Scientist: What are the two sequences?

Colleague: The target is a PKD domain-containing protein, possibly just one domain of it: MGEDYGVKVRLVSIPREALEVTNPAKEEVRFFDLNYLDLEHEVSGRKVTVRLKDFIIANPEYLPDEVREKIKKFTDYIDYWAVDWDYREDTFHNGWQSFRTRKDPRLETKATHTYEQPGAYKVLVKVVDIFGNDTTKMVEVRI

The starting minibinder is: GLTVERLRIRVTVDGVTYFIEATFLRDDDTGGRWLPLAFRFFDADNNLLDTAFYKKDKKPYFPVSDDQALEVEPIV

The predicted pose of the binder on its target:
Amino acid sequence: MGEDYGVKVRLVSIPREALEVTNPAKEEVRFFDLNYLDLEHEVSGRKVTVRLKDFIIANPEYLPDEVREKIKKFTDYIDYWAVDWDYREDTFHNGWQSFRTRKDPRLETKATHTYEQPGAYKVLVKVVDIFGNDTTKMVEVRI
Amino acid sequence: GLTVERLRIRVTVDGVTYFIEATFLRDDDTGGRWLPLAFRFFDADNNLLDTAFYKKDKKPYFPVSDDQALEVEPIV
Repeated sequence: MGEDYGVKVRLVSIPREALEVTNPAKEEVRFFDLNYLDLEHEVSGRKVTVRLKDFIIANPEYLPDEVREKIKKFTDYIDYWAVDWDYREDTFHNGWQSFRTRKDPRLETKATHTYEQPGAYKVLVKVVDIFGNDTTKMVEVRI
Repeated sequence: GLTVERLRIRVTVDGVTYFIEATFLRDDDTGGRWLPLAFRFFDADNNLLDTAFYKKDKKPYFPVSDDQALEVEPIV
């Protein structure tokens, strides 16, 4: 039993030019701002470990003051993250993930994979921030 | 720790389907008060059309035609 949240949605009649004046929350986000993801990786035999080192969201000014006061570490900006250990430049194939739940809000900061075959692999890391935005980084490894 | 949850709402306007995703944050240490963060607007094929960030005392509007928009209000 916890407090609840919701959303009301209404269809309204309003000219589009009036919307551009009255919806200022959209105007600052889109241009030239990117999240920053810092990764380390290490290879030992056929084992690869990827570690999250830092994560900085592009527009922290959009966080309400109360939320900003609750951020204590960089992983608090992260909703979940996932790794594709053999990215083929097609779609993201989720090989591993870490996500939070109400019962366990902890997030892993490293992921490890052991390849069955030697070779060159592309490891794609996807981090989803608390706003729902994706940040991806690719690492090439030789096994 | 912090919990992030999303509410997804299906809206149909003149036979055209859209989705609105509202993101809320809760501090698990303070007894579960939810704070709105952002609203994402999608078409029927799940393509992201727009994002609006929560601002106190403002409501996002997502246009669906030249003279109609979906007005979104978080309830917490």

Scientist: Where does the binder sit?

Colleague: Its strands lie along the target strand running from Gly6 to Ser13, and reach the target's loop around Ile130 and helix around Val67. All the structures and outcomes here come from computed predictions, so real binding may differ.

Scientist: What does asparagine in place of Asp28 do to the binder?

Colleague: It outperforms the start in silico and becomes the working design. This loop residue goes from grazing target Pro105 to packing against it, perhaps because a neutral amide settles beside a nonpolar ring more easily than a charge does.

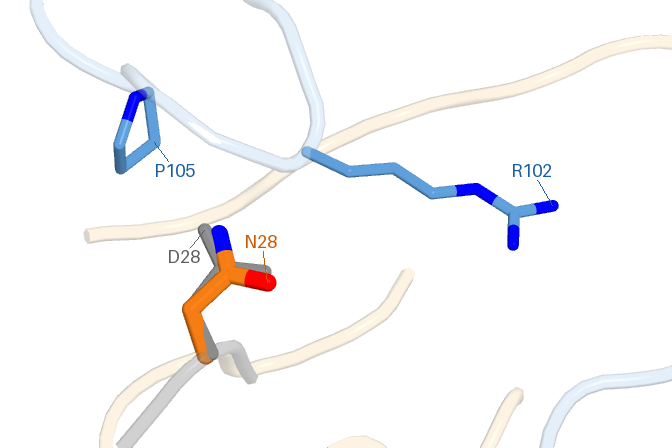
Asparagine in place of Asp28 near target Arg102 and Pro105, with the old side chain gray, the new one orange and target residues blue. Only one of the repeated predictions is pictured each time, with dashes for its possible hydrogen bonds; the text counts only contacts that most of the models share.

Scientist: And tryptophan in place of Thr3?

Colleague: That is predicted to be harmless, but no advance, so threonine stays. Threonine, in the first strand, only brushes the target, whereas tryptophan lies against target Arg100, Thr101 and Arg102. Covering more of this polar loop apparently adds little.

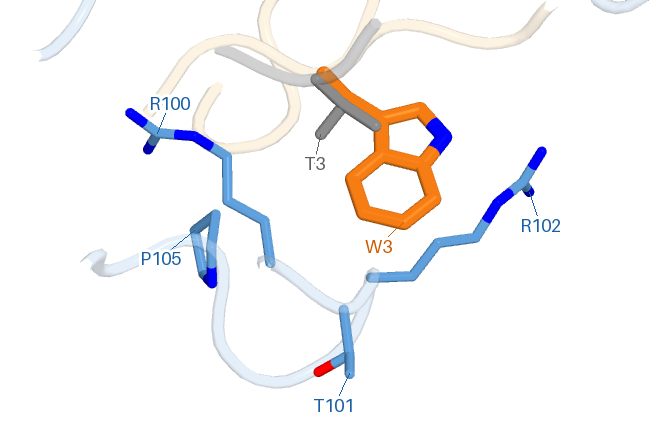
Tryptophan in place of Thr3, with target Arg100, Thr101, Arg102 and Pro105.

Scientist: What about reversing a charge, with arginine in place of Glu71?

Colleague: The variant ties in silico and is set aside. A salt bridge from the sixth strand to target Arg10 gives way to neighboring positive charges. The backbone hydrogen bond to Arg10 and packing on target Val12 survive, so they may matter more than the charge.

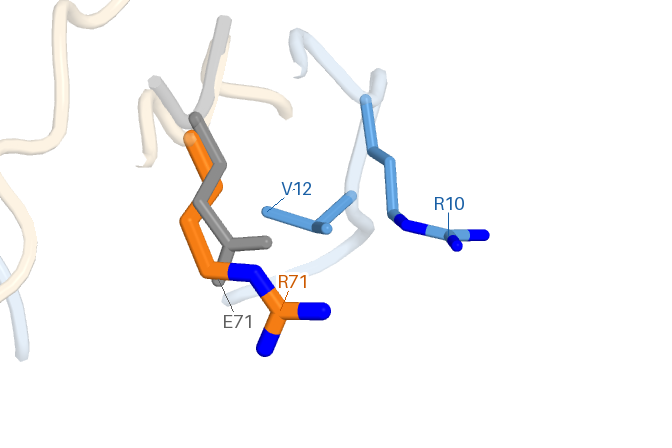
Arginine in place of Glu71, with target Arg10 and Val12.

Scientist: How does tryptophan in place of Phe24 fare?

Colleague: It is predicted to be neutral, and we keep phenylalanine. The larger ring, on the second strand, still meets target Tyr5 but leaves target Val7. Binder Ala22 now packs on that valine, possibly compensating.

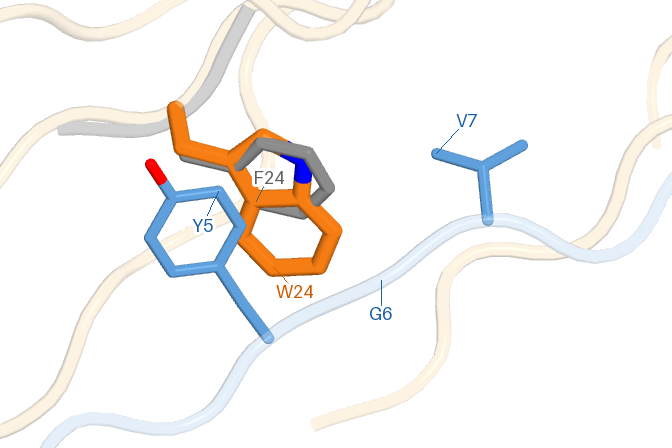
Tryptophan in place of Phe24, with target Tyr5, Gly6 and Val7.

Scientist: What happens with glycine in place of Leu35?

Colleague: It underperforms heavily in silico and is dropped. Leucine reaches from the third strand to Glu66 and Val67 on the target helix, while glycine makes no lasting contact. Removing the side chain probably leaves a gap and may also loosen the strand.

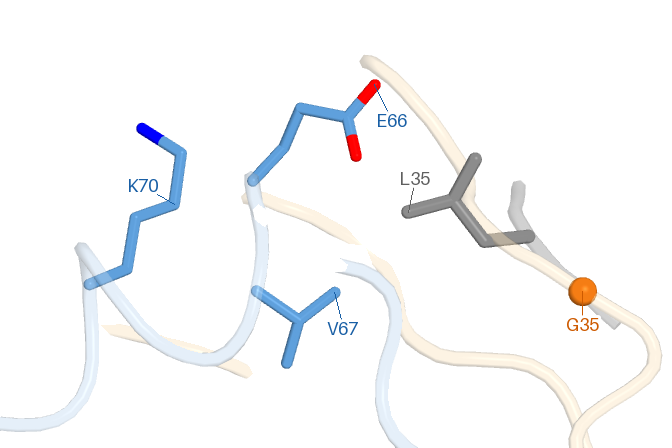
Glycine in place of Leu35, with target Glu66, Val67 and Lys70.

Scientist: Suppose we combine threonine in place of Val16, asparagine in place of Asp45 and glutamate in place of Thr51?

Colleague: Together they are predicted to be helpful, giving a new working design. None holds a steady target contact before or after, so their own contacts don't explain it. Elsewhere, binder Leu25 gains packing on target Ile130, and binder Arg40 trades its hydrogen bond to target Gly132 for bonds to Phe131 and Asn133. No single mutation can take the credit.

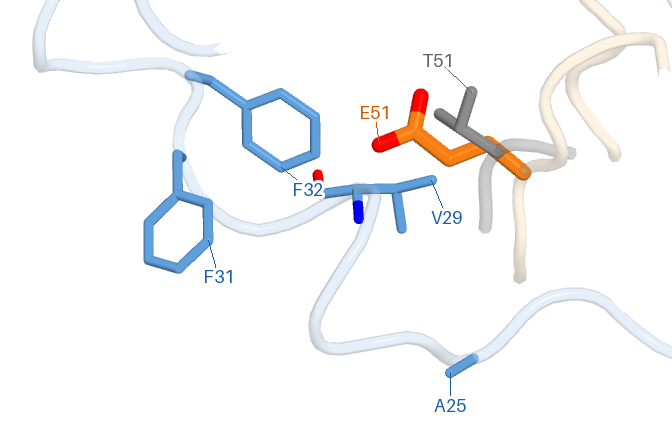
Glutamate in place of Thr51, with target Ala25, Val29, Phe31 and Phe32.

Scientist: And phenylalanine in place of Tyr61, tyrosine in place of Asp66 and aspartate in place of Glu71?

Colleague: That set is predicted to be very harmful, and we leave it. The original residues make backbone hydrogen bonds with target Asn23, Arg16 and Arg10, respectively. The variant cannot be placed reliably on the target, so its contacts and the mutation responsible are unknown.

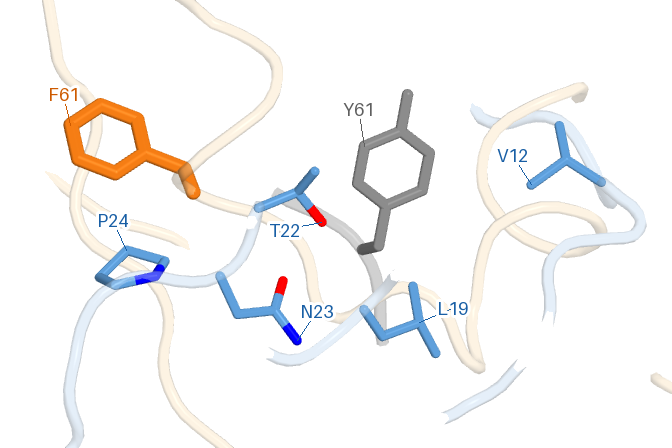
Phenylalanine in place of Tyr61, with the variant overlaid on the earlier design's pose, near target Val12, Leu19, Thr22, Asn23 and Pro24.

Scientist: What about alanine in place of Phe53?

Colleague: It is predicted to be harmless, though without benefit, so phenylalanine remains. The ring, on the fourth strand, rests against target Tyr62 and Phe131, while alanine only skims Ala25 and Tyr62 there. That aromatic packing seems dispensable.

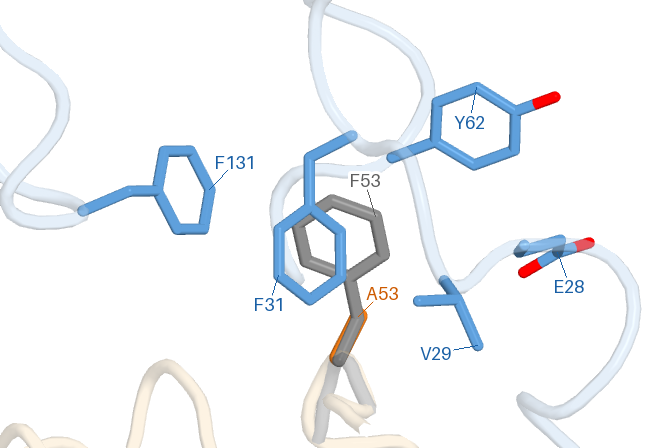
Alanine in place of Phe53, with target Glu28, Val29, Phe31, Tyr62 and Phe131.

Scientist: And leucine in place of Glu51, on the same strand?

Colleague: This variant underperforms in silico, so glutamate stays. Leucine finds target Val29 and Phe32, where glutamate has no stable contact. However, binder Leu25 loses target Ile130 and binder Leu35 loses target Val67, which may outweigh the new packing.

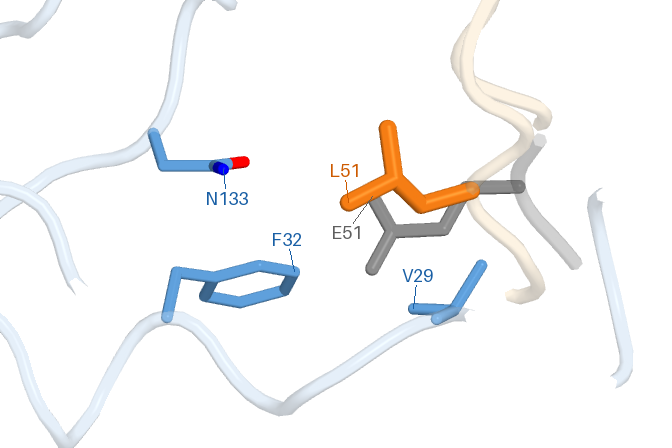
Leucine in place of Glu51, with target Val29, Phe32 and Asn133.

Scientist: What does asparagine in place of Asp27 do?

Colleague: It is predicted to be strongly harmful and isn't kept. Both side chains pack on target Lys70 from the second strand, but only aspartate forms a salt bridge. Since their shapes are so similar, the lost charge is the likely cause.

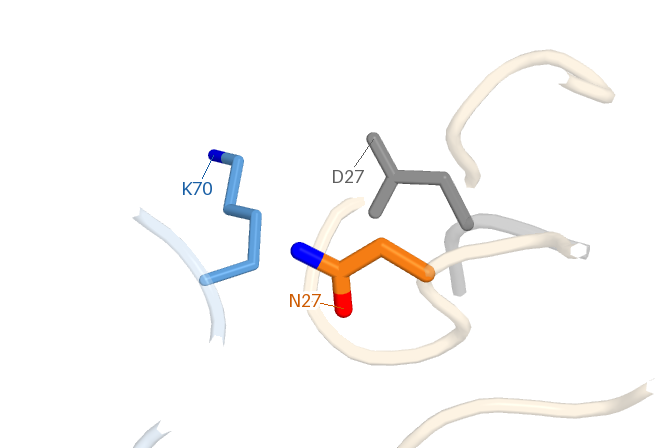
Asparagine in place of Asp27, with target Lys70.

Scientist: How about glutamate in place of Ile9, proline in place of Ala22 and tyrosine in place of Ser65?

Colleague: They come out level in silico, leaving the working design unchanged. Glutamate preserves isoleucine's packing on target Val7, and proline moves closer to it than alanine. Tyrosine loses serine's faint loop contact with target Arg16. Binder Leu7 and Phe24 both leave Val7, so gains and losses may cancel.

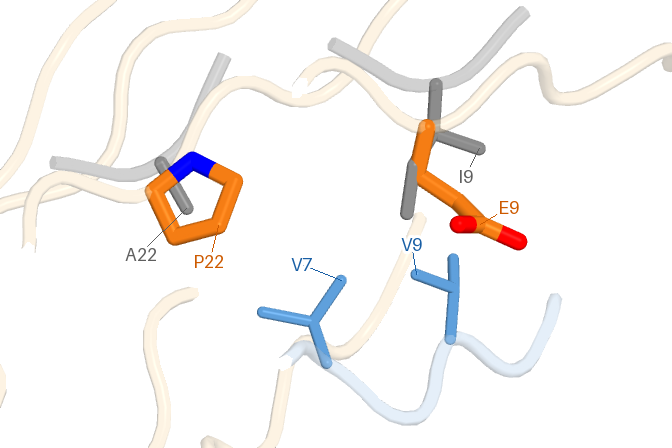
Glutamate in place of Ile9 and proline in place of Ala22, with target Val7 and Val9.

Scientist: And serine in place of Phe24?

Colleague: The prediction is that it's harmless but no better, so it isn't adopted. Like tryptophan, serine keeps target Tyr5 and loses target Val7. This position appears to tolerate very different sizes.

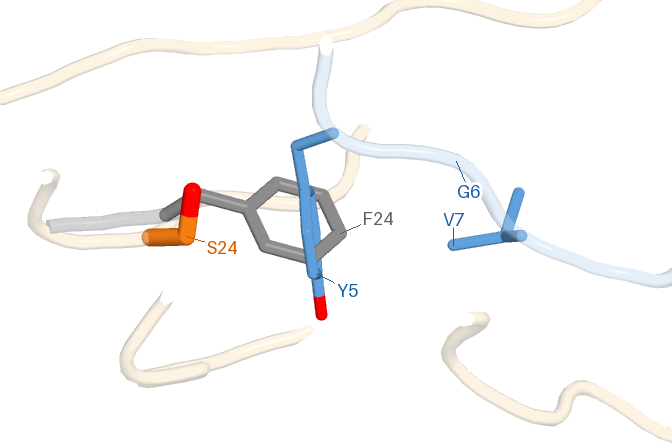
Serine in place of Phe24, with target Tyr5, Gly6 and Val7.

Scientist: What about asparagine in place of Val4?

Colleague: In silico it underperforms by a wide margin, and valine stays. Valine packs from the first strand on target Asp79 and Ile130. Asparagine keeps Asp79 but swaps the Ile130 packing for a hydrogen bond to that residue's backbone, while binder Arg6 loses its own bond there. The spot probably needs a nonpolar side chain.

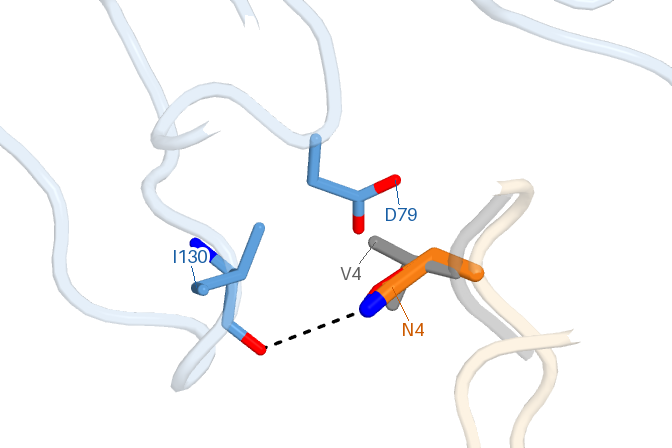
Asparagine in place of Val4, with target Asp79 and Ile130.

Scientist: Take isoleucine in place of Glu5, isoleucine in place of Leu7 and alanine in place of Val76. What then?

Colleague: The combination is predicted to be harmful and is discarded. Ile5 still packs on target Tyr5, but lacks glutamate's hydrogen bond to it and salt bridge to target Arg102. Ile7 adds Tyr5 to its neighbors on the target, and the binder's tail remains marginal. The lost polar contacts are plausible culprits, though nothing isolates them.

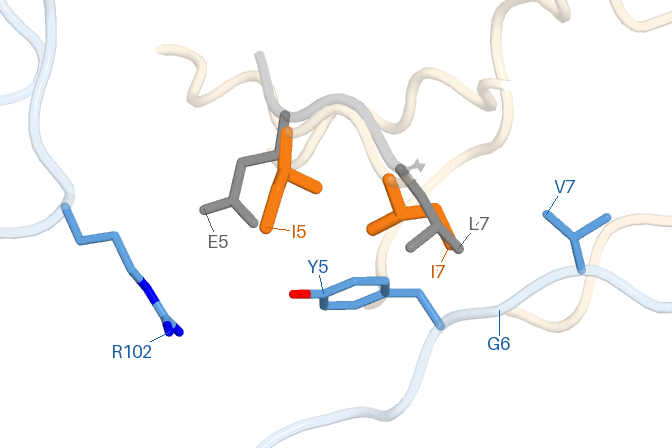
Isoleucine in place of Leu7 and of Glu5, with target Tyr5, Gly6, Val7 and Arg102.

Scientist: And histidine in place of Glu51, phenylalanine in place of Tyr61 and glycine in place of Asp66?

Colleague: These underperform in silico and aren't carried forward. Histidine hardly reaches the target, and glycine retains a backbone hydrogen bond to target Arg16. Phenylalanine, on the fifth strand, keeps target Val12 and Leu19 and adds Ile14, but loses Thr22 and the backbone bond to Asn23. That may contribute, but Phe61 never appears without other mutations.

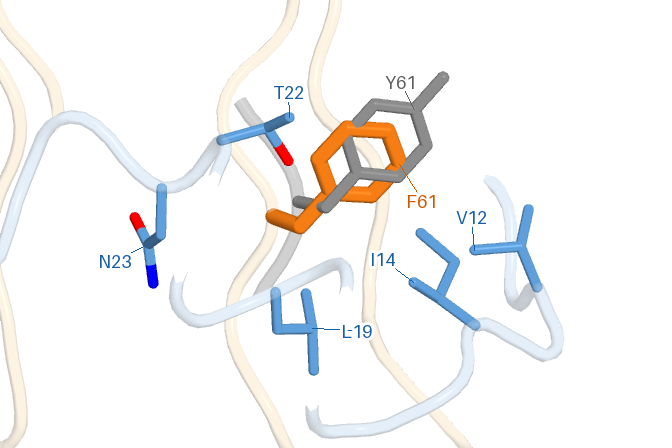
Phenylalanine in place of Tyr61, with target Val12, Ile14, Leu19, Thr22 and Asn23.

Scientist: What of lysine in place of Arg6, isoleucine in place of Leu25 and tyrosine in place of Asp50?

Colleague: As a group they are predicted to be harmful, so the working design stands. Lysine, though still positive, loses arginine's salt bridge to target Asp79 and hydrogen bond to the target's Ile130 backbone. Tyrosine gives up aspartate's salt bridge to target Lys26. Isoleucine packs much as leucine does, which suggests the polar losses are responsible.

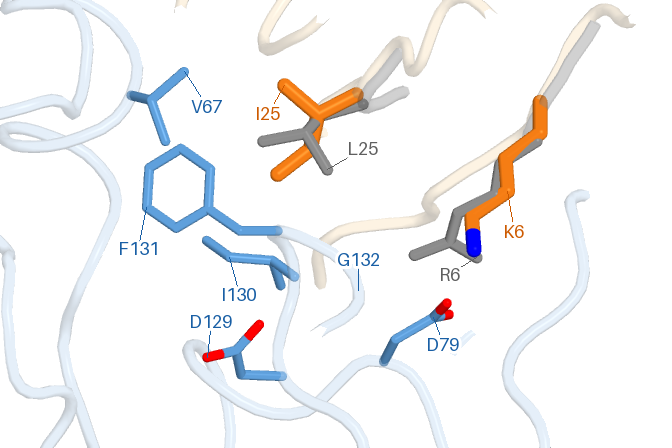
Lysine in place of Arg6 and isoleucine in place of Leu25, with target Val67, Asp79 and Asp129 through Gly132.

Scientist: How does asparagine in place of Ala38 fare?

Colleague: It outperforms the working design in silico and replaces it. This third-strand residue keeps its packing on target Phe131 and adds a hydrogen bond to that residue's backbone. The amide probably helps because it gains a partner without giving up the packing.

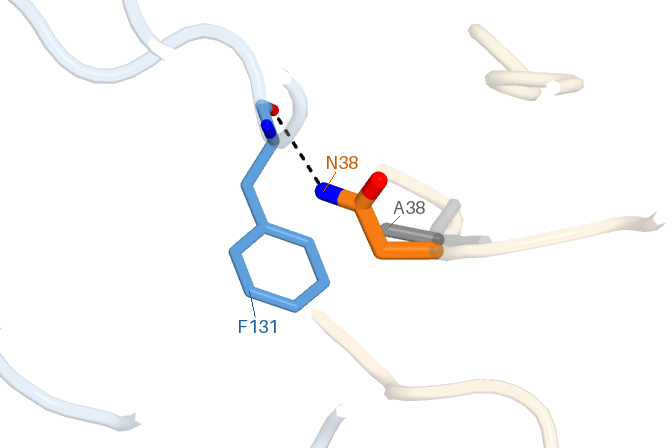
Asparagine in place of Ala38, with target Phe131.

Scientist: And methionine in place of Leu35?

Colleague: A draw in silico, so leucine is retained. Both cover target Glu66, Val67 and Lys70. Set beside glycine, this suggests that a sizable nonpolar side chain matters more than its exact shape.

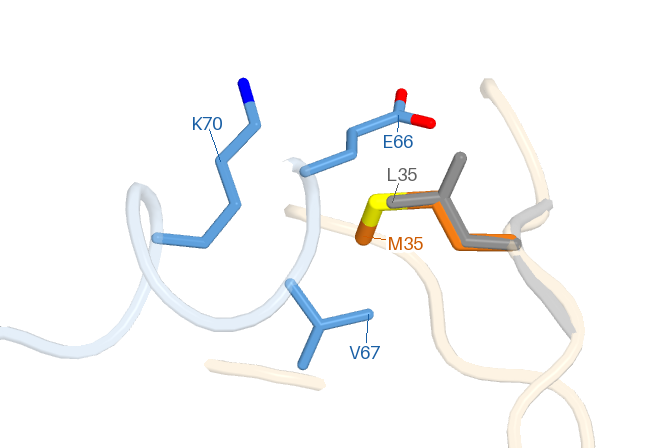
Methionine in place of Leu35, with target Glu66, Val67 and Lys70.

Scientist: What about tyrosine in place of Leu2?

Colleague: That mutation is predicted to be harmful and is left out. Leucine packs on target Asp76, whereas tyrosine turns to target Val67, packing there and hydrogen-bonding to its backbone. Binder Thr3 loses target Arg100 and Thr101, and binder Glu5 its salt bridge to target Arg102, so the ring may displace the first strand.

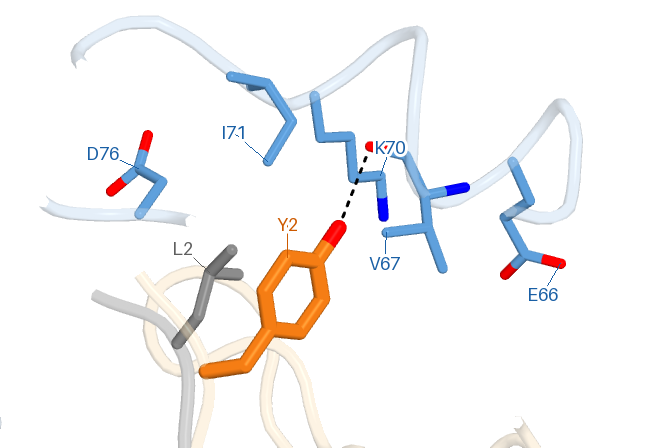
Tyrosine in place of Leu2, with target Glu66, Val67, Lys70, Ile71 and Asp76.

Scientist: Which design is best overall?

Colleague: The one carrying Thr16, Asn28, Asn38, Asn45 and Glu51. It far outperforms the start in silico, with a confidently predicted interface: GLTVERLRIRVTVDGTTYFIEATFLRDNDTGGRWLPLNFRFFDANNNLLDEAFYKKDKKPYFPVSDDQALEVEPIV

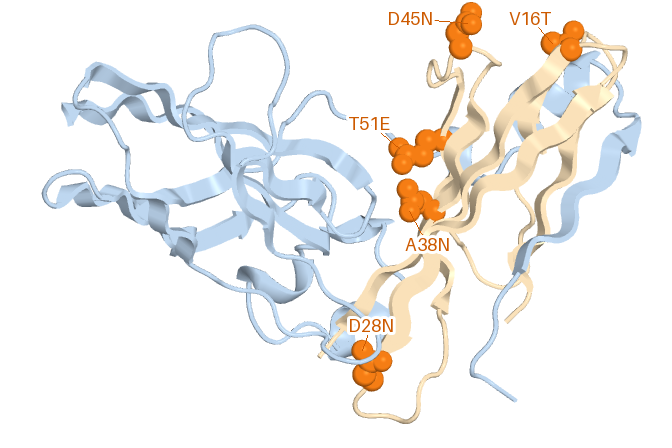
The final complex, with the target pale blue, the binder pale orange and side chains that differ from the start as orange spheres.

Scientist: So what does this target want from a binder?

Colleague: The predictions favor a nonpolar side chain at binder position 4 against target Ile130, leucine or methionine at 35 against the target helix, and a negative charge at 27 for target Lys70. They also favor asparagine at 38 for the target's Phe131 backbone and at 28 near target Pro105. The sixth strand pairs with the target through its backbone in the best model. Binder Glu5, Arg6, Asp50 and Tyr61 look worth keeping, though that evidence comes from combined mutations.

Binder positions 3, 24 and 53 appear tolerant, as does the charge at 71. The predictions argue against glycine at 35, a polar amide at 4, neutralizing 27, tyrosine at 2 and leucine at 51. A new contact seems to pay only when the established ones largely survive.